# Changing a nanobody against an AlpA family phage regulatory protein

The target is an AlpA family phage regulatory protein from Xanthomonas: MTNNDPRASRLINSEATACLVGVALNTLAALVREGDFPAPIRLGPRATFYDRDAVRAWLDYQRDARGTVRRSPGRRSAA

The starting nanobody, numbered sequentially along its chain: QVQLVESGGGSVQAGGSLRLSCAASGSTSGIYYIGWYRQAPGKQRELVAAILVFDFTKYADFVKGRFTISRDNAKNTVYLQMNSLKPEDTAVYYCKAKQALGDDIGAKYEYWGQGTQVTVSS

Structure prediction before any mutation:
Amino acid sequence: MTNNDPRASRLINSEATACLVGVALNTLAALVREGDFPAPIRLGPRATFYDRDAVRAWLDYQRDARGTVRRSPGRRSAA
Amino acid sequence: QVQLVESGGGSVQAGGSLRLSCAASGSTSGIYYIGWYRQAPGKQRELVAAILVFDFTKYADFVKGRFTISRDNAKNTVYLQMNSLKPEDTAVYYCKAKQALGDDIGAKYEYWGQGTQVTVSS
Repeated sequence: MTNNDPRASRLINSEATACLVGVALNTLAALVREGDFPAPIRLGPRATFYDRDAVRAWLDYQRDARGTVRRSPGRRSAA
Repeated sequence: QVQLVESGGGSVQAGGSLRLSCAASGSTSGIYYIGWYRQAPGKQRELVAAILVFDFTKYADFVKGRFTISRDNAKNTVYLQMNSLKPEDTAVYYCKAKQALGDDIGAKYEYWGQGTQVTVSS
């Protein structure tokens, strides 16, 4: 079903994004307004979406920014 | 598999500038995060700056506008422009890339470069 591109874009709505981040929708809106979250993709007046990879990258950044960085070699990618 | 090669490090006096490069090669499809980290002797590796999808950038608080991360997608290279360098910026600087292959695998892969030394003397 998925094409052969391993990085096909996946748009998720605001509710799914808030769930992934673990915050209320109003908190997500505040993060976006303050420029502290990846910008949404607006396909229409009521069609606001987020790139799934952008959201996951933001979460990875937040984890590393807390001052503890786990060193993980890239061996799993060599399978 | 992804290889990361840092370059551009060296010795400069306080107040000086350096531009680091992180060149990615190999199977780079699916890279969604590239960040710069640094590690001084005896300290834990700490995040400096990251560039995410769509050029969304984030900086550690200690950067205070002195460093700028940027990307050249045609060359698969990320840069860290470091200005107004201070002796406390002395460290080995590493780039890290994160890659996700397919949305249904759930596997995340991390790759680190070998690092480039930055030394700032007063």

All structures and all shifts in binding described here are computed predictions, and none has been checked by experiment.

## K58->Y

Binder K58, in CDR2, lies against target Y61. What happens with tyrosine in its place?

Predicted affinity decreases relative to the starting design, which remains the incumbent. No reliable pose emerges, but a rigid ring may fit here less easily than lysine's flexible chain.

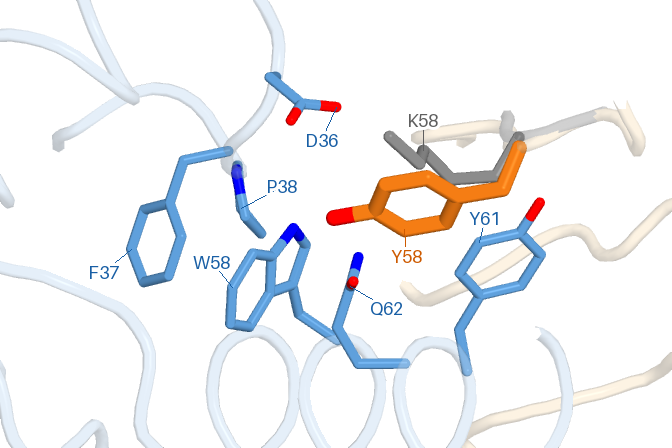
K58->Y overlaid on the earlier pose near target W58, Y61 and Q62, with the old side chain gray, the new one orange and target residues blue. In every panel, a dashed line is a polar contact in that particular model; only those that persist from model to model count as bonds in the text.

## K58->I

How does isoleucine fare at the same position, where binder K58 meets target Y61?

This change is also expected to hurt and is dropped. The binding mode is uncertain, though a short, branched side chain may be unable to follow lysine's path along the ring.

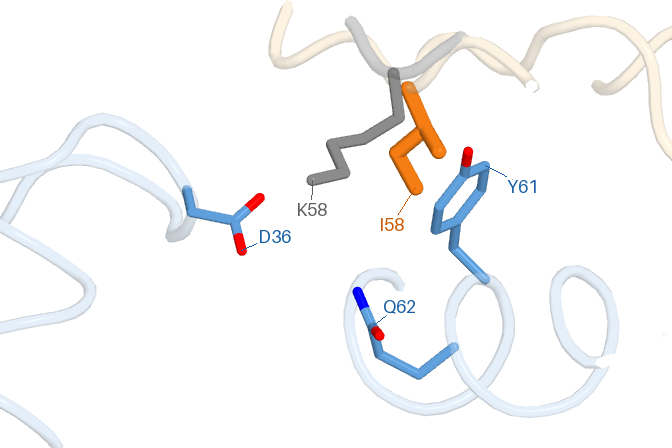
K58->I overlaid on the earlier pose, with target D36, Y61 and Q62.

## Y32->F

Binder Y32, in CDR1, rests on target R56 and A57 and hydrogen-bonds to D60. What does removing its hydroxyl do?

The design ranks lower than the incumbent. Its pose is unresolved, but phenylalanine cannot donate the side-chain hydrogen bond to D60, a likely cost.

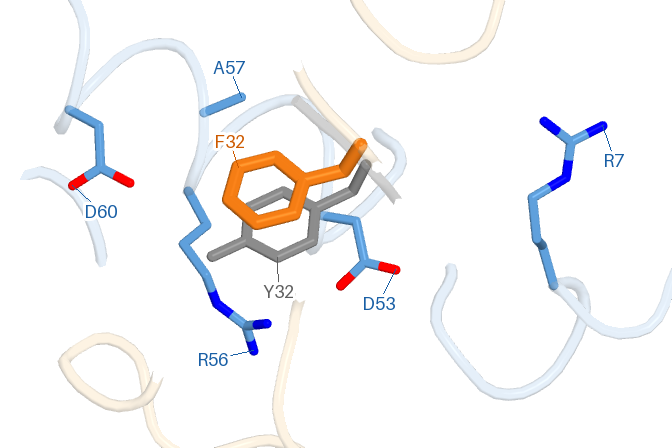
Y32->F with target R56, A57 and D60.

## E110->H

Binder E110, in CDR3, only grazes target S72 and G74. How does histidine compare?

The change is predicted to be damaging, so glutamate stays. There is no dependable pose, and such faint original contacts do not explain the loss.

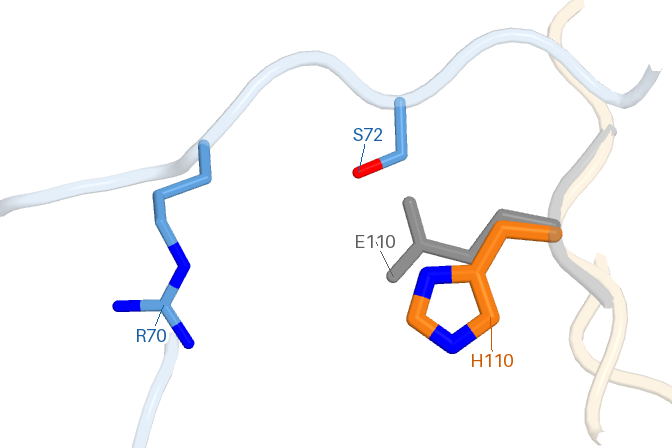
E110->H overlaid on the earlier pose, with target R70 and S72.

## S29->T

Binder S29, in CDR1, brushes target R7. What follows from the extra methyl group of threonine?

It is predicted to be tolerated, ranking about level with the incumbent, and is not adopted. The pose is uncertain, but a conservative change at the rim plausibly matters little.

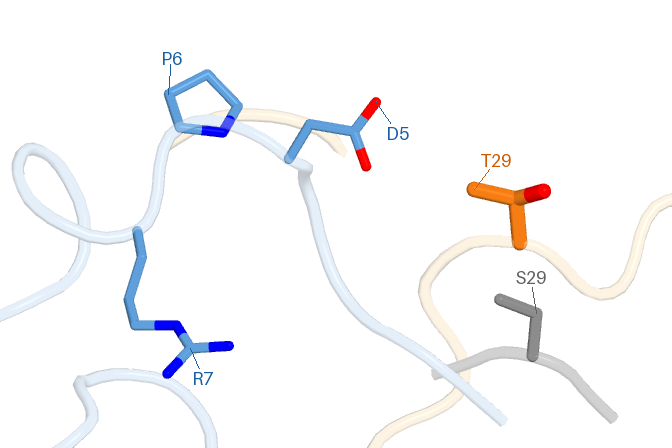
S29->T with target D5, P6 and R7.

## Y59->W

Binder Y59, in CDR2, makes a backbone hydrogen bond to target Y61. What is the effect of tryptophan here?

Predicted affinity decreases, and the incumbent stands. No trustworthy pose shows why, though the larger ring may disturb the backbone that makes the bond.

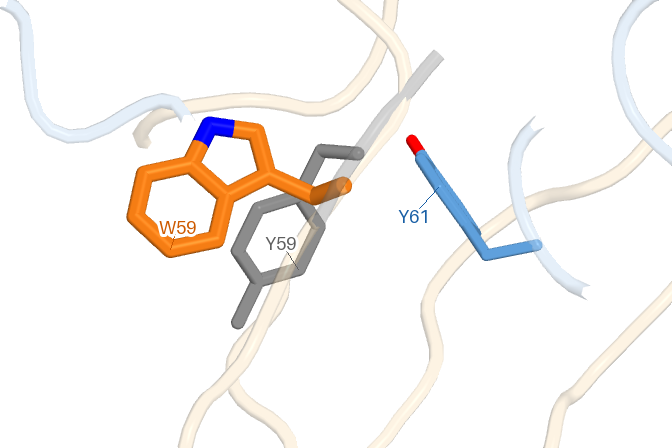
Y59->W with target Y61.

## Y109->W

Binder Y109, in CDR3, leans on target R76. How does a larger aromatic side chain do?

The design ranks about the same as the incumbent and is set aside. The pose moves and W109 finds no stable partner, suggesting that the contact with R76 contributes little.

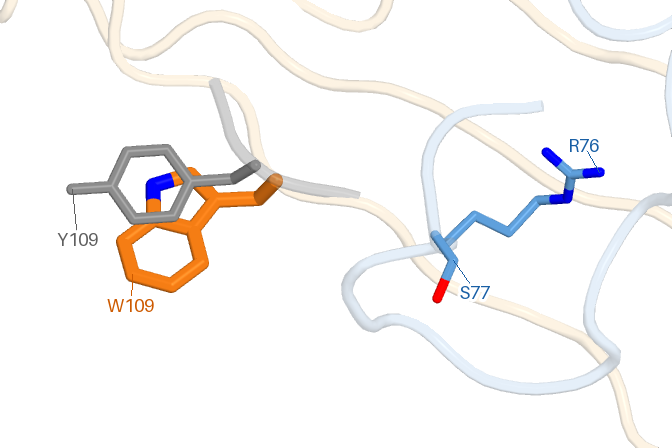
Y109->W with target R76 and S77.

## Y59->F

What if binder Y59, with its backbone bond to target Y61, becomes phenylalanine?

Predicted affinity is essentially unchanged, and tyrosine is kept. Although the pose is unsettled, this result and the tryptophan one suggest that ring size matters more than the hydroxyl.

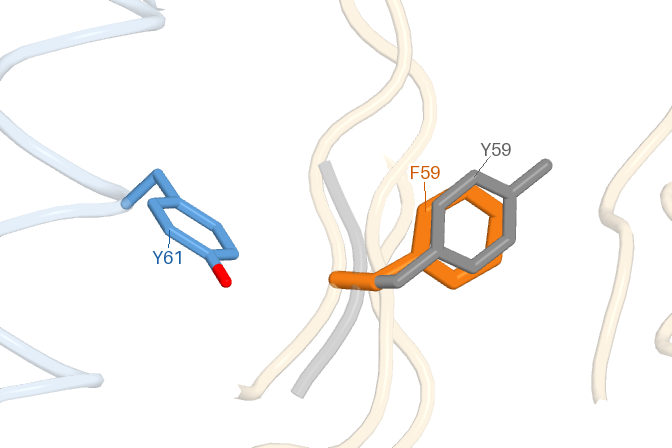
Y59->F with target Y61.

## Y109->D

What comes of replacing binder Y109, beside target R76, with a small acidic residue?

The modelled interface improves, and this design becomes the incumbent. D109 has no lasting target contact, but the pose shifts. Binder K98 gains a salt bridge to target D64, binder G102 a backbone hydrogen bond to target R56, and binder D103 a contact with target R52.

The benefit therefore seems indirect. Tryptophan also gives up the R76 contact without a gain, so aspartate's size or charge may be what lets CDR3 settle differently.

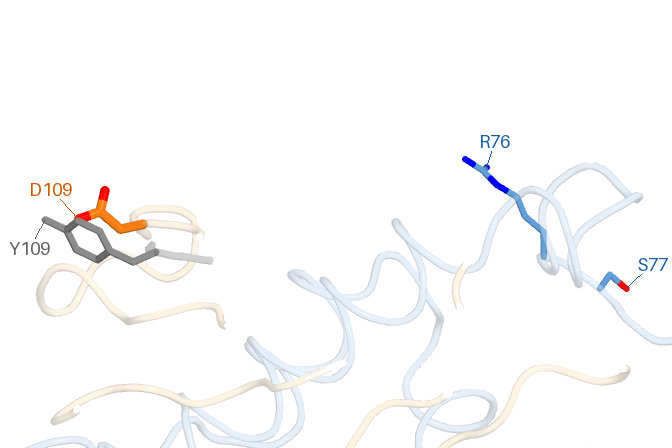
Y109->D with target R76 and S77.

## L52->I

Binder L52, in CDR2, sits against A57 and W58 of a target helix. How does its isomer isoleucine perform?

It ranks below the new incumbent and is discarded. In a shifted pose, I52 touches target A54 and A57 but no longer W58. Binder V53 loses target D53, and the recently gained K98 and G102 bonds disappear. Branching nearer the backbone probably costs the reach to W58.

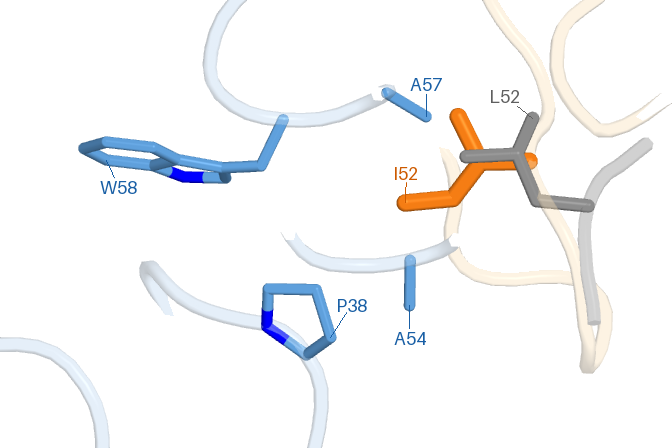
L52->I with target A54, A57 and W58.

## A50->S

Binder A50, in CDR2, nestles against target Y61. What does adding a hydroxyl do?

The modelled interface deteriorates sharply, and alanine stays. No convincing pose is found, but a polar group may be costly in a snug, nonpolar spot beside the ring.

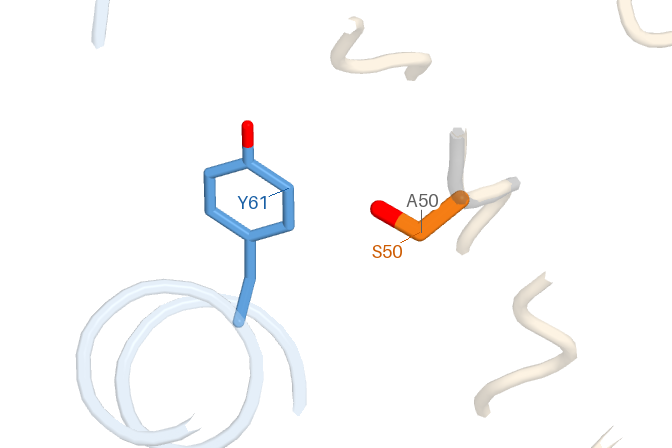
A50->S overlaid on the earlier pose, with target Y61.

## K58->M

Binder K58 still contacts target Y61. What does methionine make of this position?

Predicted affinity increases, and the design, which also carries Y109->D, takes over as incumbent. M58 touches target W58 as well as Y61. As the pose adjusts, binder A60 gains a backbone hydrogen bond to Y61, and binder K98 no longer lies near the like charge of target R63.

Methionine is flexible and unbranched like lysine, but uncharged. That may let it settle against the aromatic residues in a way that tyrosine and isoleucine, tried in the starting design, cannot.

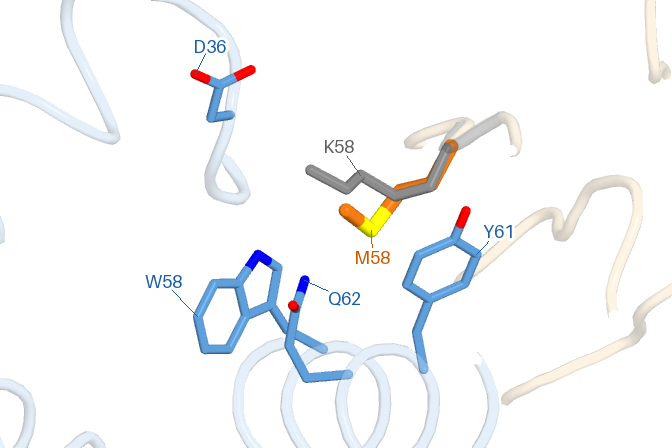
K58->M with the old binder overlaid on the new pose, showing target W58, Y61 and Q62.

## F54->M

Binder F54, in CDR2, covers D51 on a target strand. How does methionine behave there?

The change is expected to hurt, so the incumbent holds. M54 still touches D51, but binder A107 loses a backbone hydrogen bond to target R56. A flat ring may steady the arrangement better, though the local contacts do not explain that distant loss.

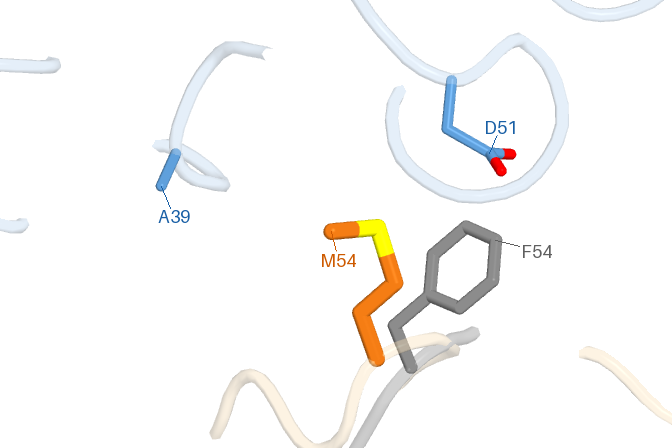
F54->M with target A39 and D51.

## F56->W

Binder F56, in CDR2, lies along the target loop of G35, D36, F37 and P38. What happens when its ring grows?

Predicted affinity decreases steeply, and phenylalanine is retained. The variant cannot be placed with confidence; tryptophan is perhaps too bulky for a surface that phenylalanine already fits.

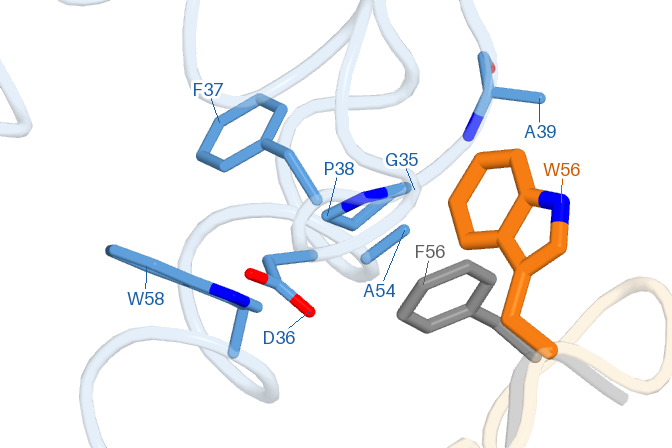
F56->W with target G35, D36, F37 and P38.

## L101->F

Binder L101, in CDR3, makes only glancing contact with target R56. What does phenylalanine bring?

The design ranks far below the incumbent. F101 has no persistent target contact, binder G102 and A107 lose their backbone bonds to R56, and binder K98 loses its salt bridge to target D64. Leucine probably helps shape the loop that presents these groups.

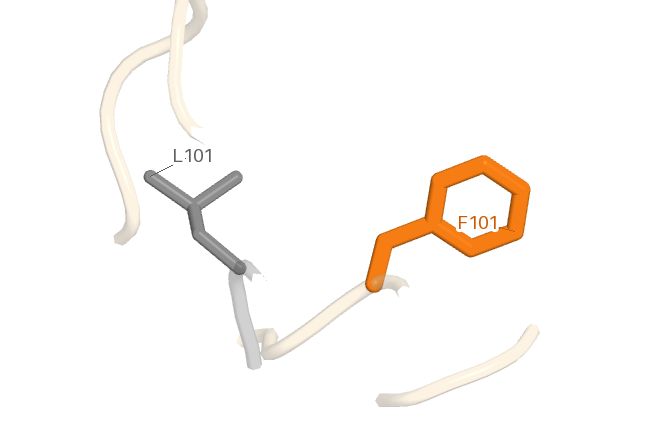
L101->F with the old binder overlaid on the new pose and no target residue near enough to draw.

## L52->Y

How does tyrosine do in place of binder L52, against target A57 and W58?

It is predicted to be severely damaging and is rejected. No firm pose is available, but together with the isoleucine result, this suggests a space matched to leucine's size and shape.

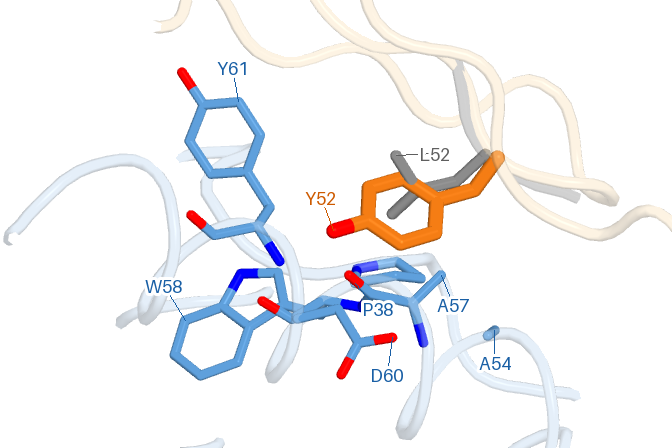
L52->Y overlaid on the earlier pose, with target A54, A57, W58 and Y61.

## A50->G

What if binder A50 gives up the methyl group that touches target Y61?

Predicted affinity decreases greatly, leaving the incumbent in place. The pose is undetermined, but glycine could leave a gap and loosen the backbone. Since serine also fares badly, the site seems to need something small and nonpolar.

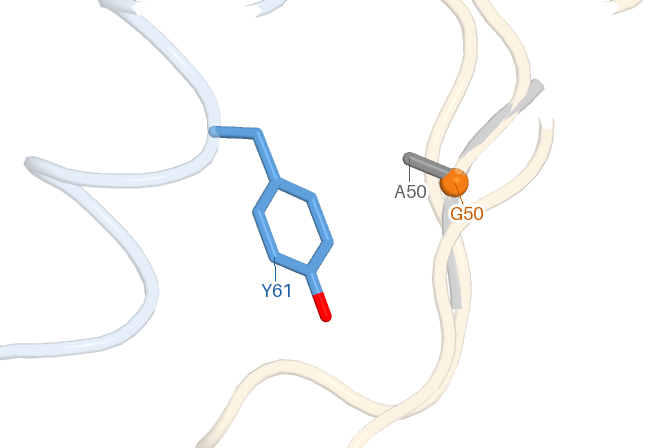
A50->G overlaid on the earlier pose, with target Y61.

## K98->F

Binder K98, in CDR3, lies against target D60 and forms salt bridges with D60 and D64. How does phenylalanine compare?

The change is predicted to be advantageous, and this design becomes the incumbent. F98 keeps the contact with D60 without the salt bridges. Binder K108 and K96 pair with D60 and D64 respectively in this design, so a further lysine may be worth less than a broad packing surface. The contacts alone do not establish that.

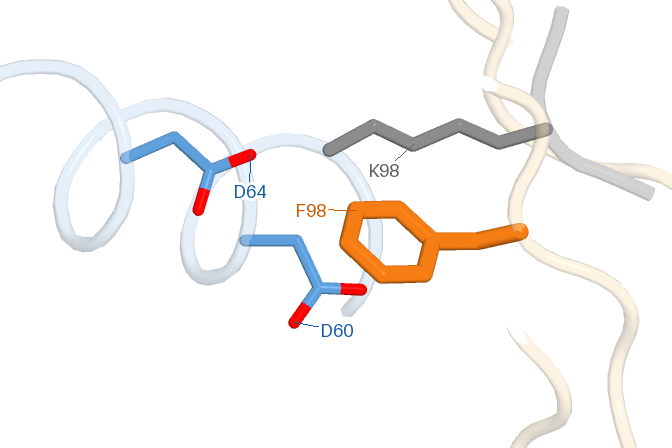
K98->F with target D60 and D64.

## What the target wants from a binder

The best design carries Y109->D, K58->M and K98->F. It ranks far higher than the start, and its interface is predicted with moderate confidence.

Its sequence is: QVQLVESGGGSVQAGGSLRLSCAASGSTSGIYYIGWYRQAPGKQRELVAAILVFDFTMYADFVKGRFTISRDNAKNTVYLQMNSLKPEDTAVYYCKAFQALGDDIGAKDEYWGQGTQVTVSS

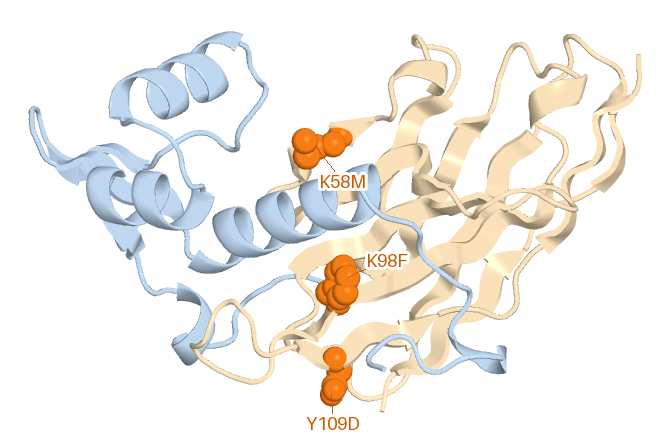
The final complex, with the target pale blue, the binder pale orange and the side chains that differ from the start as orange spheres.

The predictions favor closely fitted, nonpolar side chains against the target helix bearing A57, W58 and Y61. On the binder, that means alanine at 50, leucine at 52 and flexible methionine at 58. They also favor phenylalanine at binder 54 and 56, against target D51 and the G35 to P38 loop, and a ring no larger than tyrosine's at binder 59.

Polar contacts surround this patch in the model. Binder Y32 and K108 engage target D60, while binder Y37 and K96 engage target D64. CDR3 offers backbone hydrogen bonds to target R56 and, through D103, a salt bridge to target R52. Of these side chains only Y32 is tested, and its hydroxyl appears worth keeping. Within CDR3, the predictions prefer phenylalanine at 98, leucine at 101, aspartate at 109 and glutamate at 110, although the last three hardly touch the target, if at all.

The predictions argue against larger rings at binder 52, 56, 59 and 101, isoleucine at 52 or 58, tyrosine at 58, and serine or glycine at 50. Overall, they favor a precise fit to the helix and a well-seated CDR3 over added bulk or the retention of every salt bridge.